Reshaping a nanobody against a DinB family protein

The target was a DinB family protein from Phycisphaerae: MVDLTTVRTLLVHNDWANGELLRCAAPLPAAPLDRPIDMGVGSLRRTLLHIYNGEHVWLQRWRRQSETPWPSEDELVAMADLSSRFTRQYQERDAFLATLTPADVARAQVYRDSKGGLFTATLGDMLLQALHHSAHHRAQAVNMLRQVGAEAPELDYMVRVRRPVAT

The starting nanobody, numbered sequentially along its chain: QVQLVETGGGLVQAGGSLRLSCAASGNISSILTMGWFRQAPGKQRELVAAITYFGVTFYADSVKGRFTISRDNTKGSVYLQMNSLKPEDTAVYYCAAGRILTLLTGYDYWGRGTQVTVSS

Here is the predicted structure of the unmutated complex.
Amino acid sequence: MVDLTTVRTLLVHNDWANGELLRCAAPLPAAPLDRPIDMGVGSLRRTLLHIYNGEHVWLQRWRRQSETPWPSEDELVAMADLSSRFTRQYQERDAFLATLTPADVARAQVYRDSKGGLFTATLGDMLLQALHHSAHHRAQAVNMLRQVGAEAPELDYMVRVRRPVAT
Amino acid sequence: QVQLVETGGGLVQAGGSLRLSCAASGNISSILTMGWFRQAPGKQRELVAAITYFGVTFYADSVKGRFTISRDNTKGSVYLQMNSLKPEDTAVYYCAAGRILTLLTGYDYWGRGTQVTVSS
């Protein structure tokens, strides 16, 4: 059974991790952002936009608005503009989550994928999918940051939540 | 571990201006969002203005057009230019900071506040 308290805890980490990637990408000029890398969707800029697009599309699917097409990742989005999209989407996502009960999370619902196929899954599994999808692509983004010689953040869960013991 | 210190509060006549400053110390590279909250006596604390590392801003409707938020990411400083002040703006103003690119929530660090008093 997927638990909303746990999902919310994971989303706090998710949003922090996305923010760290954007902070590290922010000083980069176009050349390293768009450098072709044979991994995932092919460049750092495309990967960061892909993380946003995945979170956007899955939010619409959670809301039973699954006719939303997967947006192109060919857009040369500015990091400031991408950050604005994330900021607005977090508000939208959190407002939606505030309406949910445990019964809602356990309920099966239908969504249409980007190829037009119809599928059924619990809302709980669809919440987990968005988290998993972003974590997968964040690992690729960290690797791409290293390959272009940029600062790469530490995205371990414990990095956000642990506190040093005073000595 | 971030510490926030506000300065620039005080007494001003209605129609006047003040500029609040907030200096962060400690791990300032972790701060992605900074904001100003205010609390008048007997009222709940409210968000006045916020700004992300990337310059995305929020303003409460009551201050829109009169207040301007800005930040210096290198210094970890945030500023609130308050123009056309009204007696209704009288409150303790708190600097706040968070590690997430949200404007309305996610504030982990708080200053002790600075008093702004606008006389009629």

All structures and binding outcomes here are predictions from modelled interfaces, not measurements.

The first design made two replacements in the nanobody's CDR2 loop, Y53D and V56I, and computed binding went down sharply. Tyr53 had rested against the target's Arg23, and Val56 against its Ser84. The variant could not be placed reliably on the target. Losing the aromatic ring beside Arg23 may have mattered, but the two changes could not be separated.

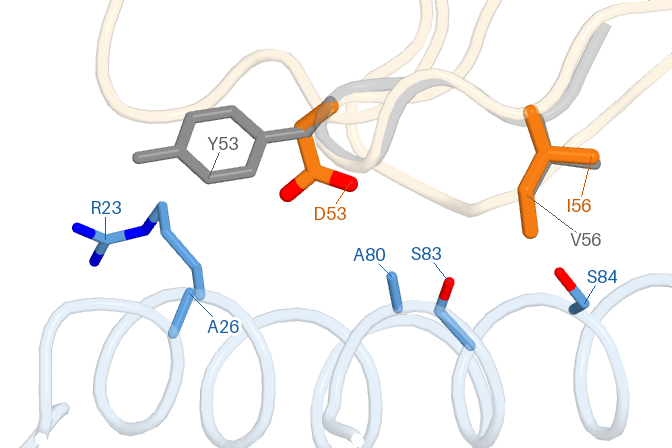
Y53D and V56I laid onto the earlier pose near the target's Arg23 and Ser84, with old side chains gray, new ones orange and target residues blue. Throughout, dashed lines are the polar contacts of just the one model drawn; the text goes by what most predictions agree on, which may be fewer bonds.

The starting nanobody remained the working design. With S29Q and L32F in CDR1 and T102A in CDR3, the modelled interface deteriorated. Phe32 kept the leucine's contacts with the target's Gly19 and Arg23 and also reached Trp16 and Glu20. However, Gln29 lost the serine's faint contact with Arg23, and Ala102 only grazed the target's Tyr90, where threonine had fitted closely. Wider contact at one position did not make a better whole.

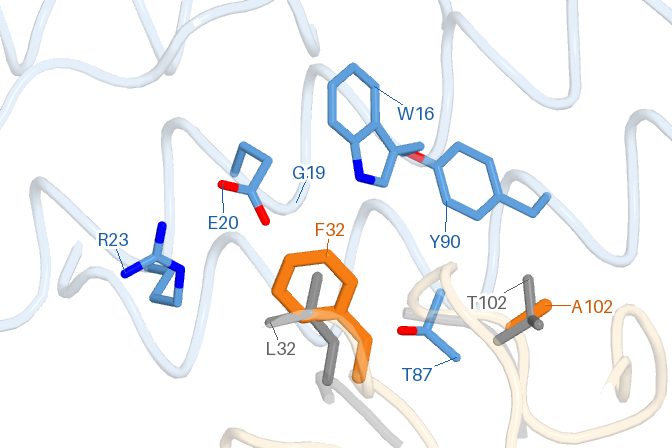
L32F and T102A, with the target's Trp16, Gly19, Glu20, Arg23 and Tyr90.

R99L, in CDR3, reduced predicted binding. The binder's Arg99 had formed a hydrogen bond to the backbone of the target's Arg160, despite their two positive charges lying close together. Leucine cannot donate a side-chain hydrogen bond, and it merely brushed the target's Trp16. The bond seems to have been worth more than relief from the repulsion.

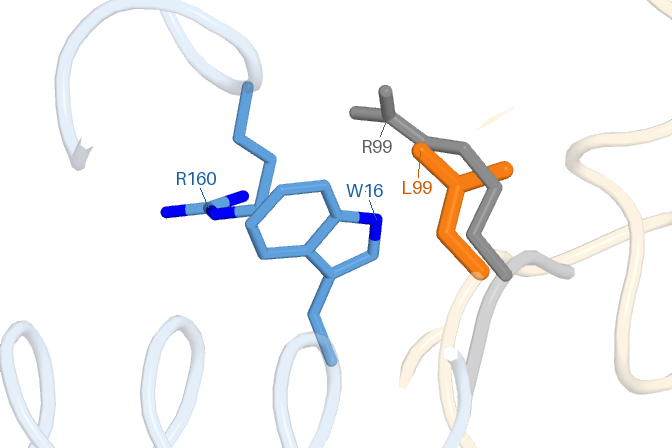
R99L beside the target's Trp16 and Arg160.

Three CDR3 replacements together, L101F, T102G and L104F, were inferior by the score. Leu101 had lain against the target's Gly19 and hydrogen-bonded through its backbone to Thr87, while Thr102 met Tyr90 and Leu104 skimmed Gln91. No dependable binding position emerged for the variant. Two bulky rings and a flexible glycine could each have disturbed the loop.

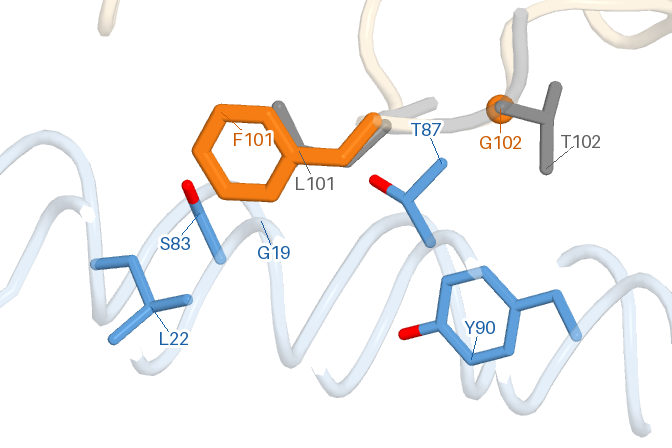
L101F and T102G, with the target's Gly19, Thr87 and Tyr90.

Pairing R99L with L101T was predicted to be severely damaging, and it left the nanobody's placement uncertain. The drop was larger than with R99L alone, which implicates the threonine. Shorter and more polar than leucine, it may have filled the space beside the target's Gly19 poorly.

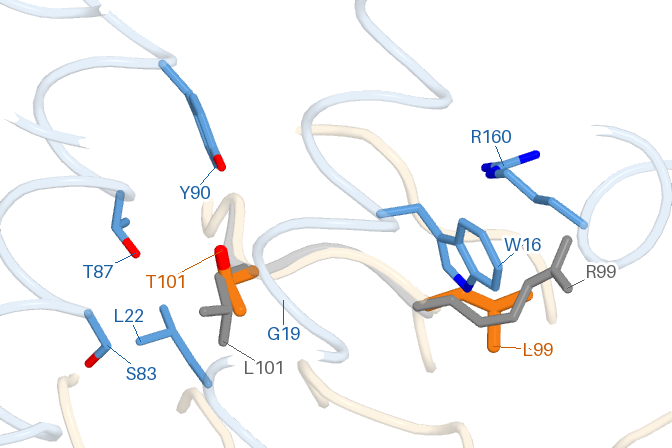
R99L and L101T laid onto the earlier pose, near the target's Gly19, Thr87 and Arg160.

Under L101Y alone, computed binding fell steeply. The model found no convincing arrangement to replace the one in which leucine met the target's Gly19 and Thr87. A helical glycine lets a partner approach closely, and a rigid tyrosine ring was probably too large for such a near fit.

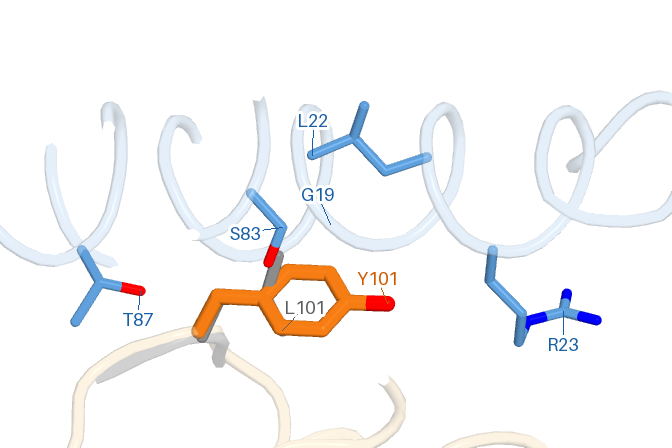
L101Y among the target's Gly19, Leu22, Ser83 and Thr87.

The next design introduced L32Y in CDR1 and T52Y in CDR2, and it was far inferior by the score. Leu32 had covered the target's Gly19 and Arg23, whereas Thr52 had only a glancing contact with Thr87. Crowding by either tyrosine is plausible, but without a trustworthy model of the complex the cause stayed open.

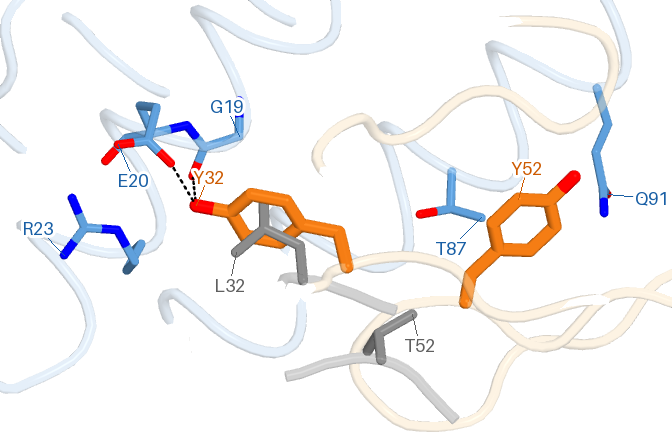
L32Y and T52Y, with the target's Gly19, Arg23 and Thr87.

With L101I, predicted binding was reduced. Isoleucine preserved the contact with the target's Gly19 and the backbone hydrogen bond to Thr87. It even added Ser83, while the binder's Ile100 reached the target's Val12. These contacts do not explain the loss, although branching nearer the backbone may have suited the loop less well.

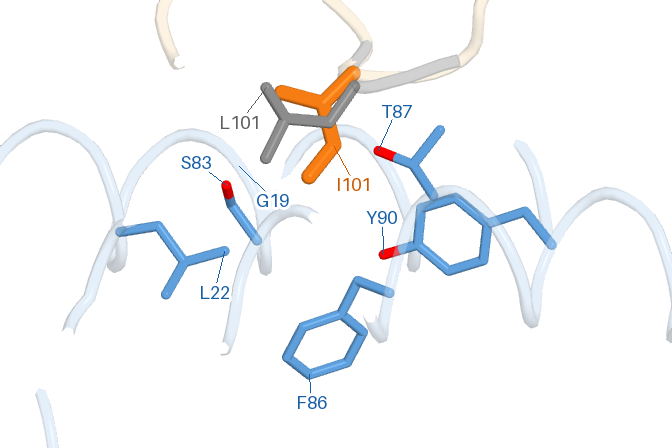
L101I near the target's Gly19, Ser83 and Thr87.

Y53D combined with R99D made the modelled interface deteriorate badly. The binder's Tyr53 and Arg99 had faced the target's Arg23 and Arg160, so aspartates might look like natural charge partners. Yet the variant had no well-defined position on the target. Aspartate is short, and it supplies neither tyrosine's broad surface nor arginine's hydrogen bond donors.

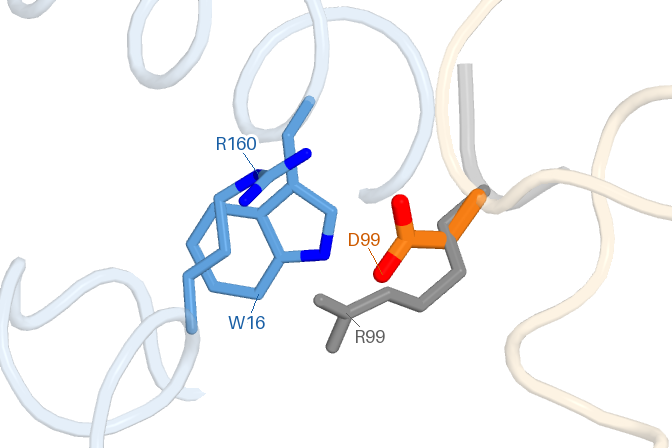
R99D laid onto the earlier pose beside the target's Trp16 and Arg160.

The CDR3 replacement I100T improved predicted binding and gave a new working design. Threonine sat against the target's Asp15 and Trp16, just as isoleucine had, so the contacts alone do not account for the gain. Both side chains branch at the same point, and the smaller, more polar one may have been a better neighbour for the charged Asp15.

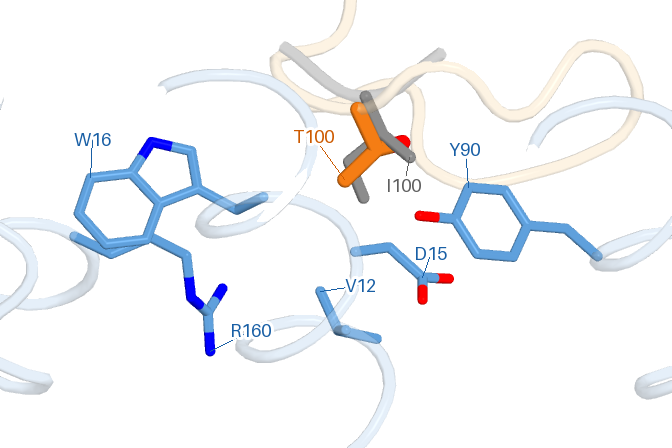
I100T beside the target's Asp15 and Trp16.

When R99Y and T100N were made on that background, computed binding went down a long way. Arg99 had been touching the target's Trp16 and Arg160 and bonding to the latter's backbone, but tyrosine retained only Trp16. Asn100 stayed against the target's Asp15 and lost Trp16. Either loss could have contributed, and the first echoed R99L.

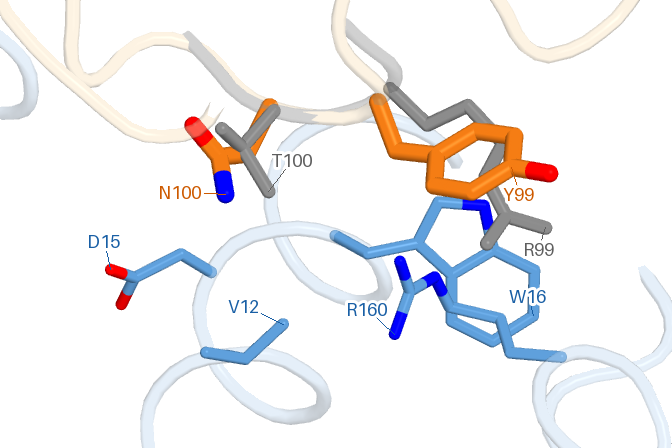
R99Y and T100N, with the target's Asp15, Trp16 and Arg160.

A design carrying S29R, T102V and G106N was superior by the score, and all three replacements entered the working design. In CDR1, Arg29 formed a salt bridge with the target's Glu151, though it also lay near the positive Arg23. In CDR3, Val102 kept the contact with the target's Tyr90 and added Asp15, while Asn106 lightly met Val12, where glycine had made no lasting contact. The salt bridge is an appealing explanation, but no replacement was tested alone.

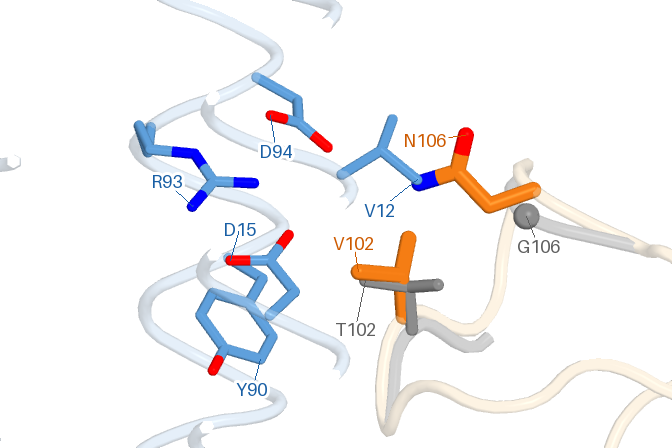
T102V and G106N, with the target's Val12, Asp15 and Tyr90.

L101W was predicted to be highly damaging. In the working design, Leu101 now nestled against the target's Ser83 and still made its backbone bond to Thr87. With tryptophan, the complex could not be modelled with any certainty. As with tyrosine, the likely difficulty was fitting a large ring into a space suited to leucine.

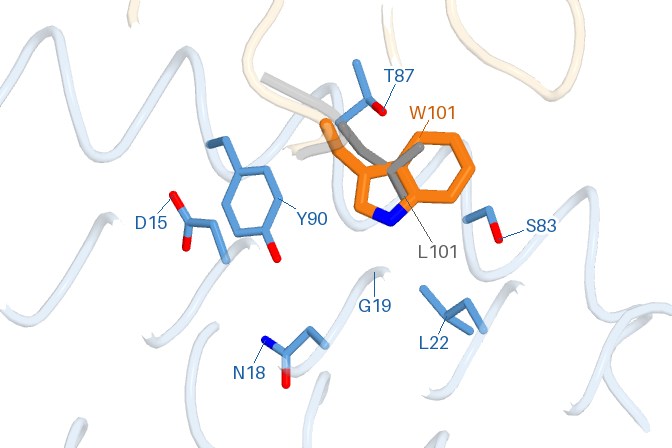
L101W laid onto the earlier pose among the target's Gly19, Ser83 and Thr87.

After R29K, predicted binding was essentially unchanged. Lysine maintained the salt bridge to the target's Glu151 and stayed near the like-charged Arg23, with which it gained a backbone hydrogen bond. Either long, positive side chain apparently served here, and the working design kept arginine.

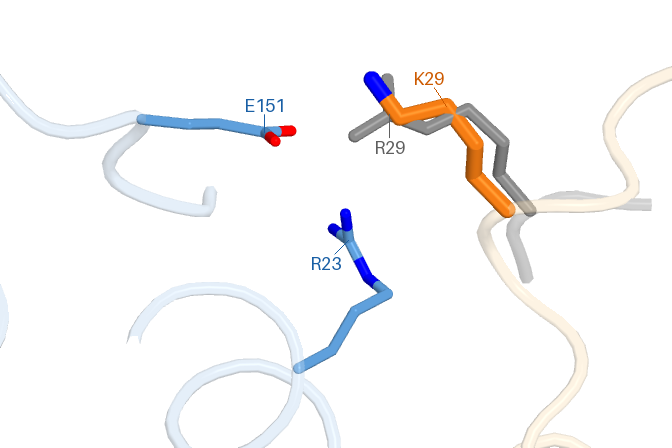
R29K with the target's Arg23 and Glu151.

V56T was predicted to be tolerated, with no clear gain or loss. Threonine resembles valine in shape but carries a hydroxyl, and it turned a simple contact with the target's Ser84 into a hydrogen bond while also touching Thr87. The bond may only have repaid the cost of taking that hydroxyl out of water. Valine stayed in the working design.

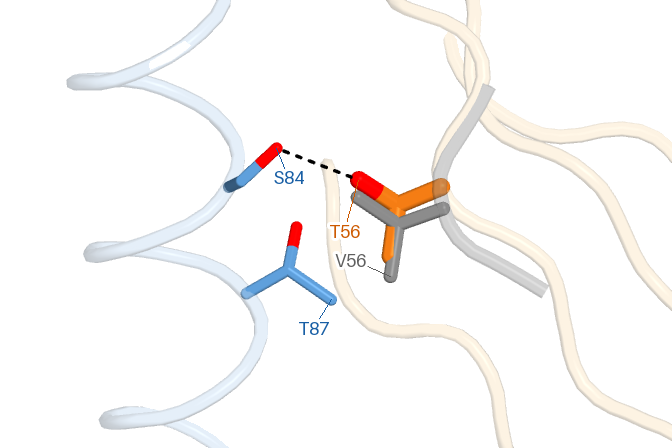
V56T beside the target's Ser84 and Thr87.

With F54L, L101I and T105D, the modelled interface deteriorated markedly. In CDR2, Phe54 had spanned the target's Leu22, Ala26, Ala80 and Ser83, and leucine reached only Ala26 and Ser83. Ile101 kept the backbone bond to the target's Thr87 but exchanged Ser83 for Tyr90. Asp105 lost the threonine's slight contact with the target's Asp94, perhaps through charge repulsion. L101I had already been unfavorable alone, so the thinner hydrophobic contact at position 54 cannot take all the blame.

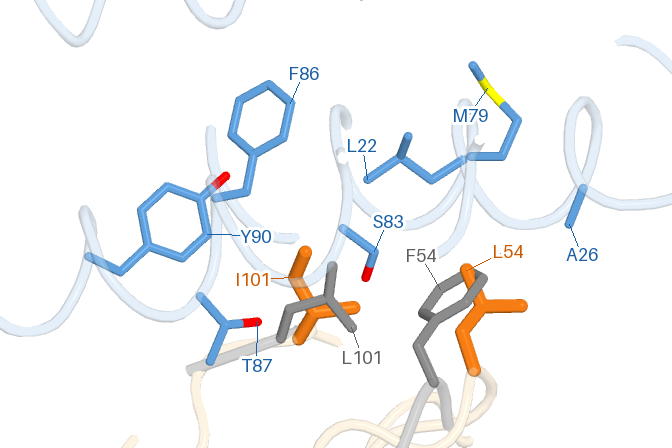
F54L and L101I, with the target's Leu22, Ala26, Ser83, Thr87 and Tyr90.

V56T returned alongside V102R, and computed binding went up, so both were carried into the working design. Thr56 again hydrogen-bonded to the target's Ser84. Where Val102 had simply touched the target's Asp15 and Tyr90, arginine formed salt bridges with Asp15 and Asp94 and lay along Val12 and Tyr90, despite the nearby Arg93. The binder's Leu104 and Asn106 also settled against the target's Gln91 and Val12, respectively. Since V56T alone had been neutral, the gain probably came from arginine, whose long stem and charged tip suited this mixed nonpolar and acidic patch.

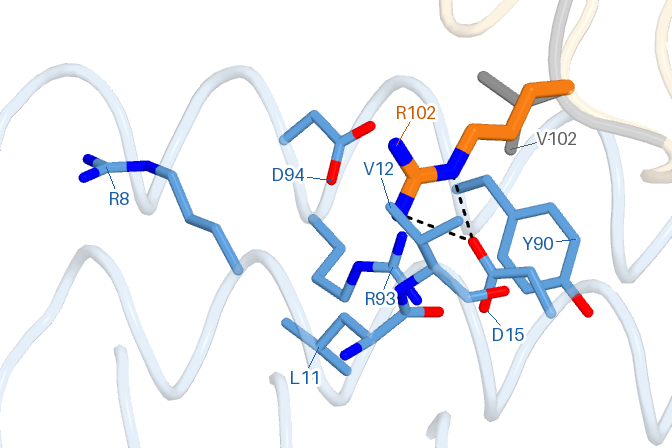
V102R among the target's Val12, Asp15, Tyr90, Arg93 and Asp94.

T56R reduced predicted binding greatly. Arginine touched the target's Ser84 and Thr87, but it gave up the hydrogen bond to Ser84 and brought a positive charge close to the target's Arg88. Valine had managed without that bond, so repulsion or bulk is the likelier cause. Thr56 was retained.

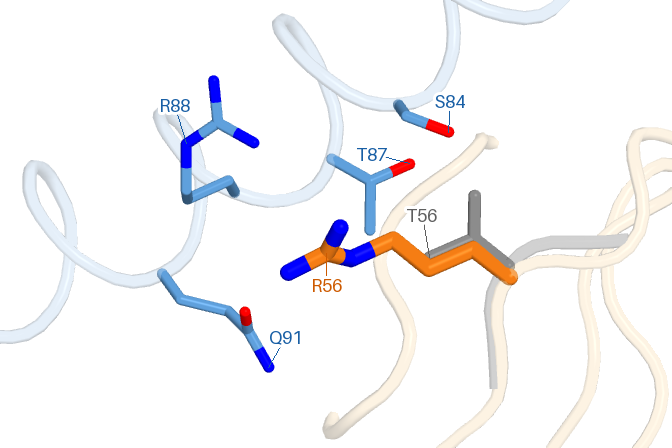
T56R near the target's Ser84, Thr87 and Arg88.

The best design overall differed from the start by S29R, V56T, I100T, T102R and G106N. It was far superior by the score, and its interface was modelled with confidence.

Its sequence was: QVQLVETGGGLVQAGGSLRLSCAASGNIRSILTMGWFRQAPGKQRELVAAITYFGTTFYADSVKGRFTISRDNTKGSVYLQMNSLKPEDTAVYYCAAGRTLRLLTNYDYWGRGTQVTVSS

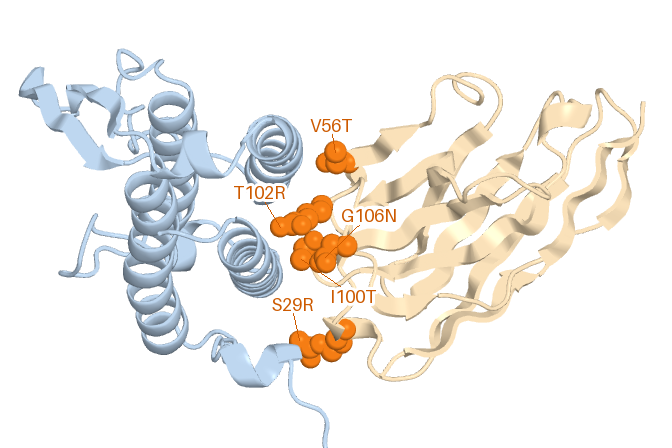
The whole final complex, with the target pale blue, the binder pale orange and the side chains that differ from the start as orange spheres.

On this largely helical surface, the predictions favor a closely fitted CDR3. They point to arginine at binder position 99 to bond with the backbone of the target's Arg160, and threonine at 100 against Asp15 and Trp16. Position 101 did best with leucine, beside the target's Ser83 and Thr87, and 102 with arginine bridging Asp15 and Asp94. The binder's Leu103, Leu104 and Asn106 extended the contact to the target's Thr87, Gln91 and Val12.

Outside CDR3, the predictions favor arginine or lysine at binder position 29 near the target's Glu151, and a compact valine or threonine at 56 beside Ser84. They also support keeping the binder's Leu32 against the target's Gly19 and Arg23, its Phe54 on the hydrophobic patch around Leu22 and Ala26, and its Tyr53, although those three were only replaced in combinations.

The changes to avoid, by these predictions, are aromatic rings or even isoleucine at binder position 101, loss of the hydrogen-bonding Arg99, and arginine at 56 near the target's Arg88. Added positive charge featured in better designs where it could reach an acidic partner, and extra contacts alone were no guarantee of better predicted binding.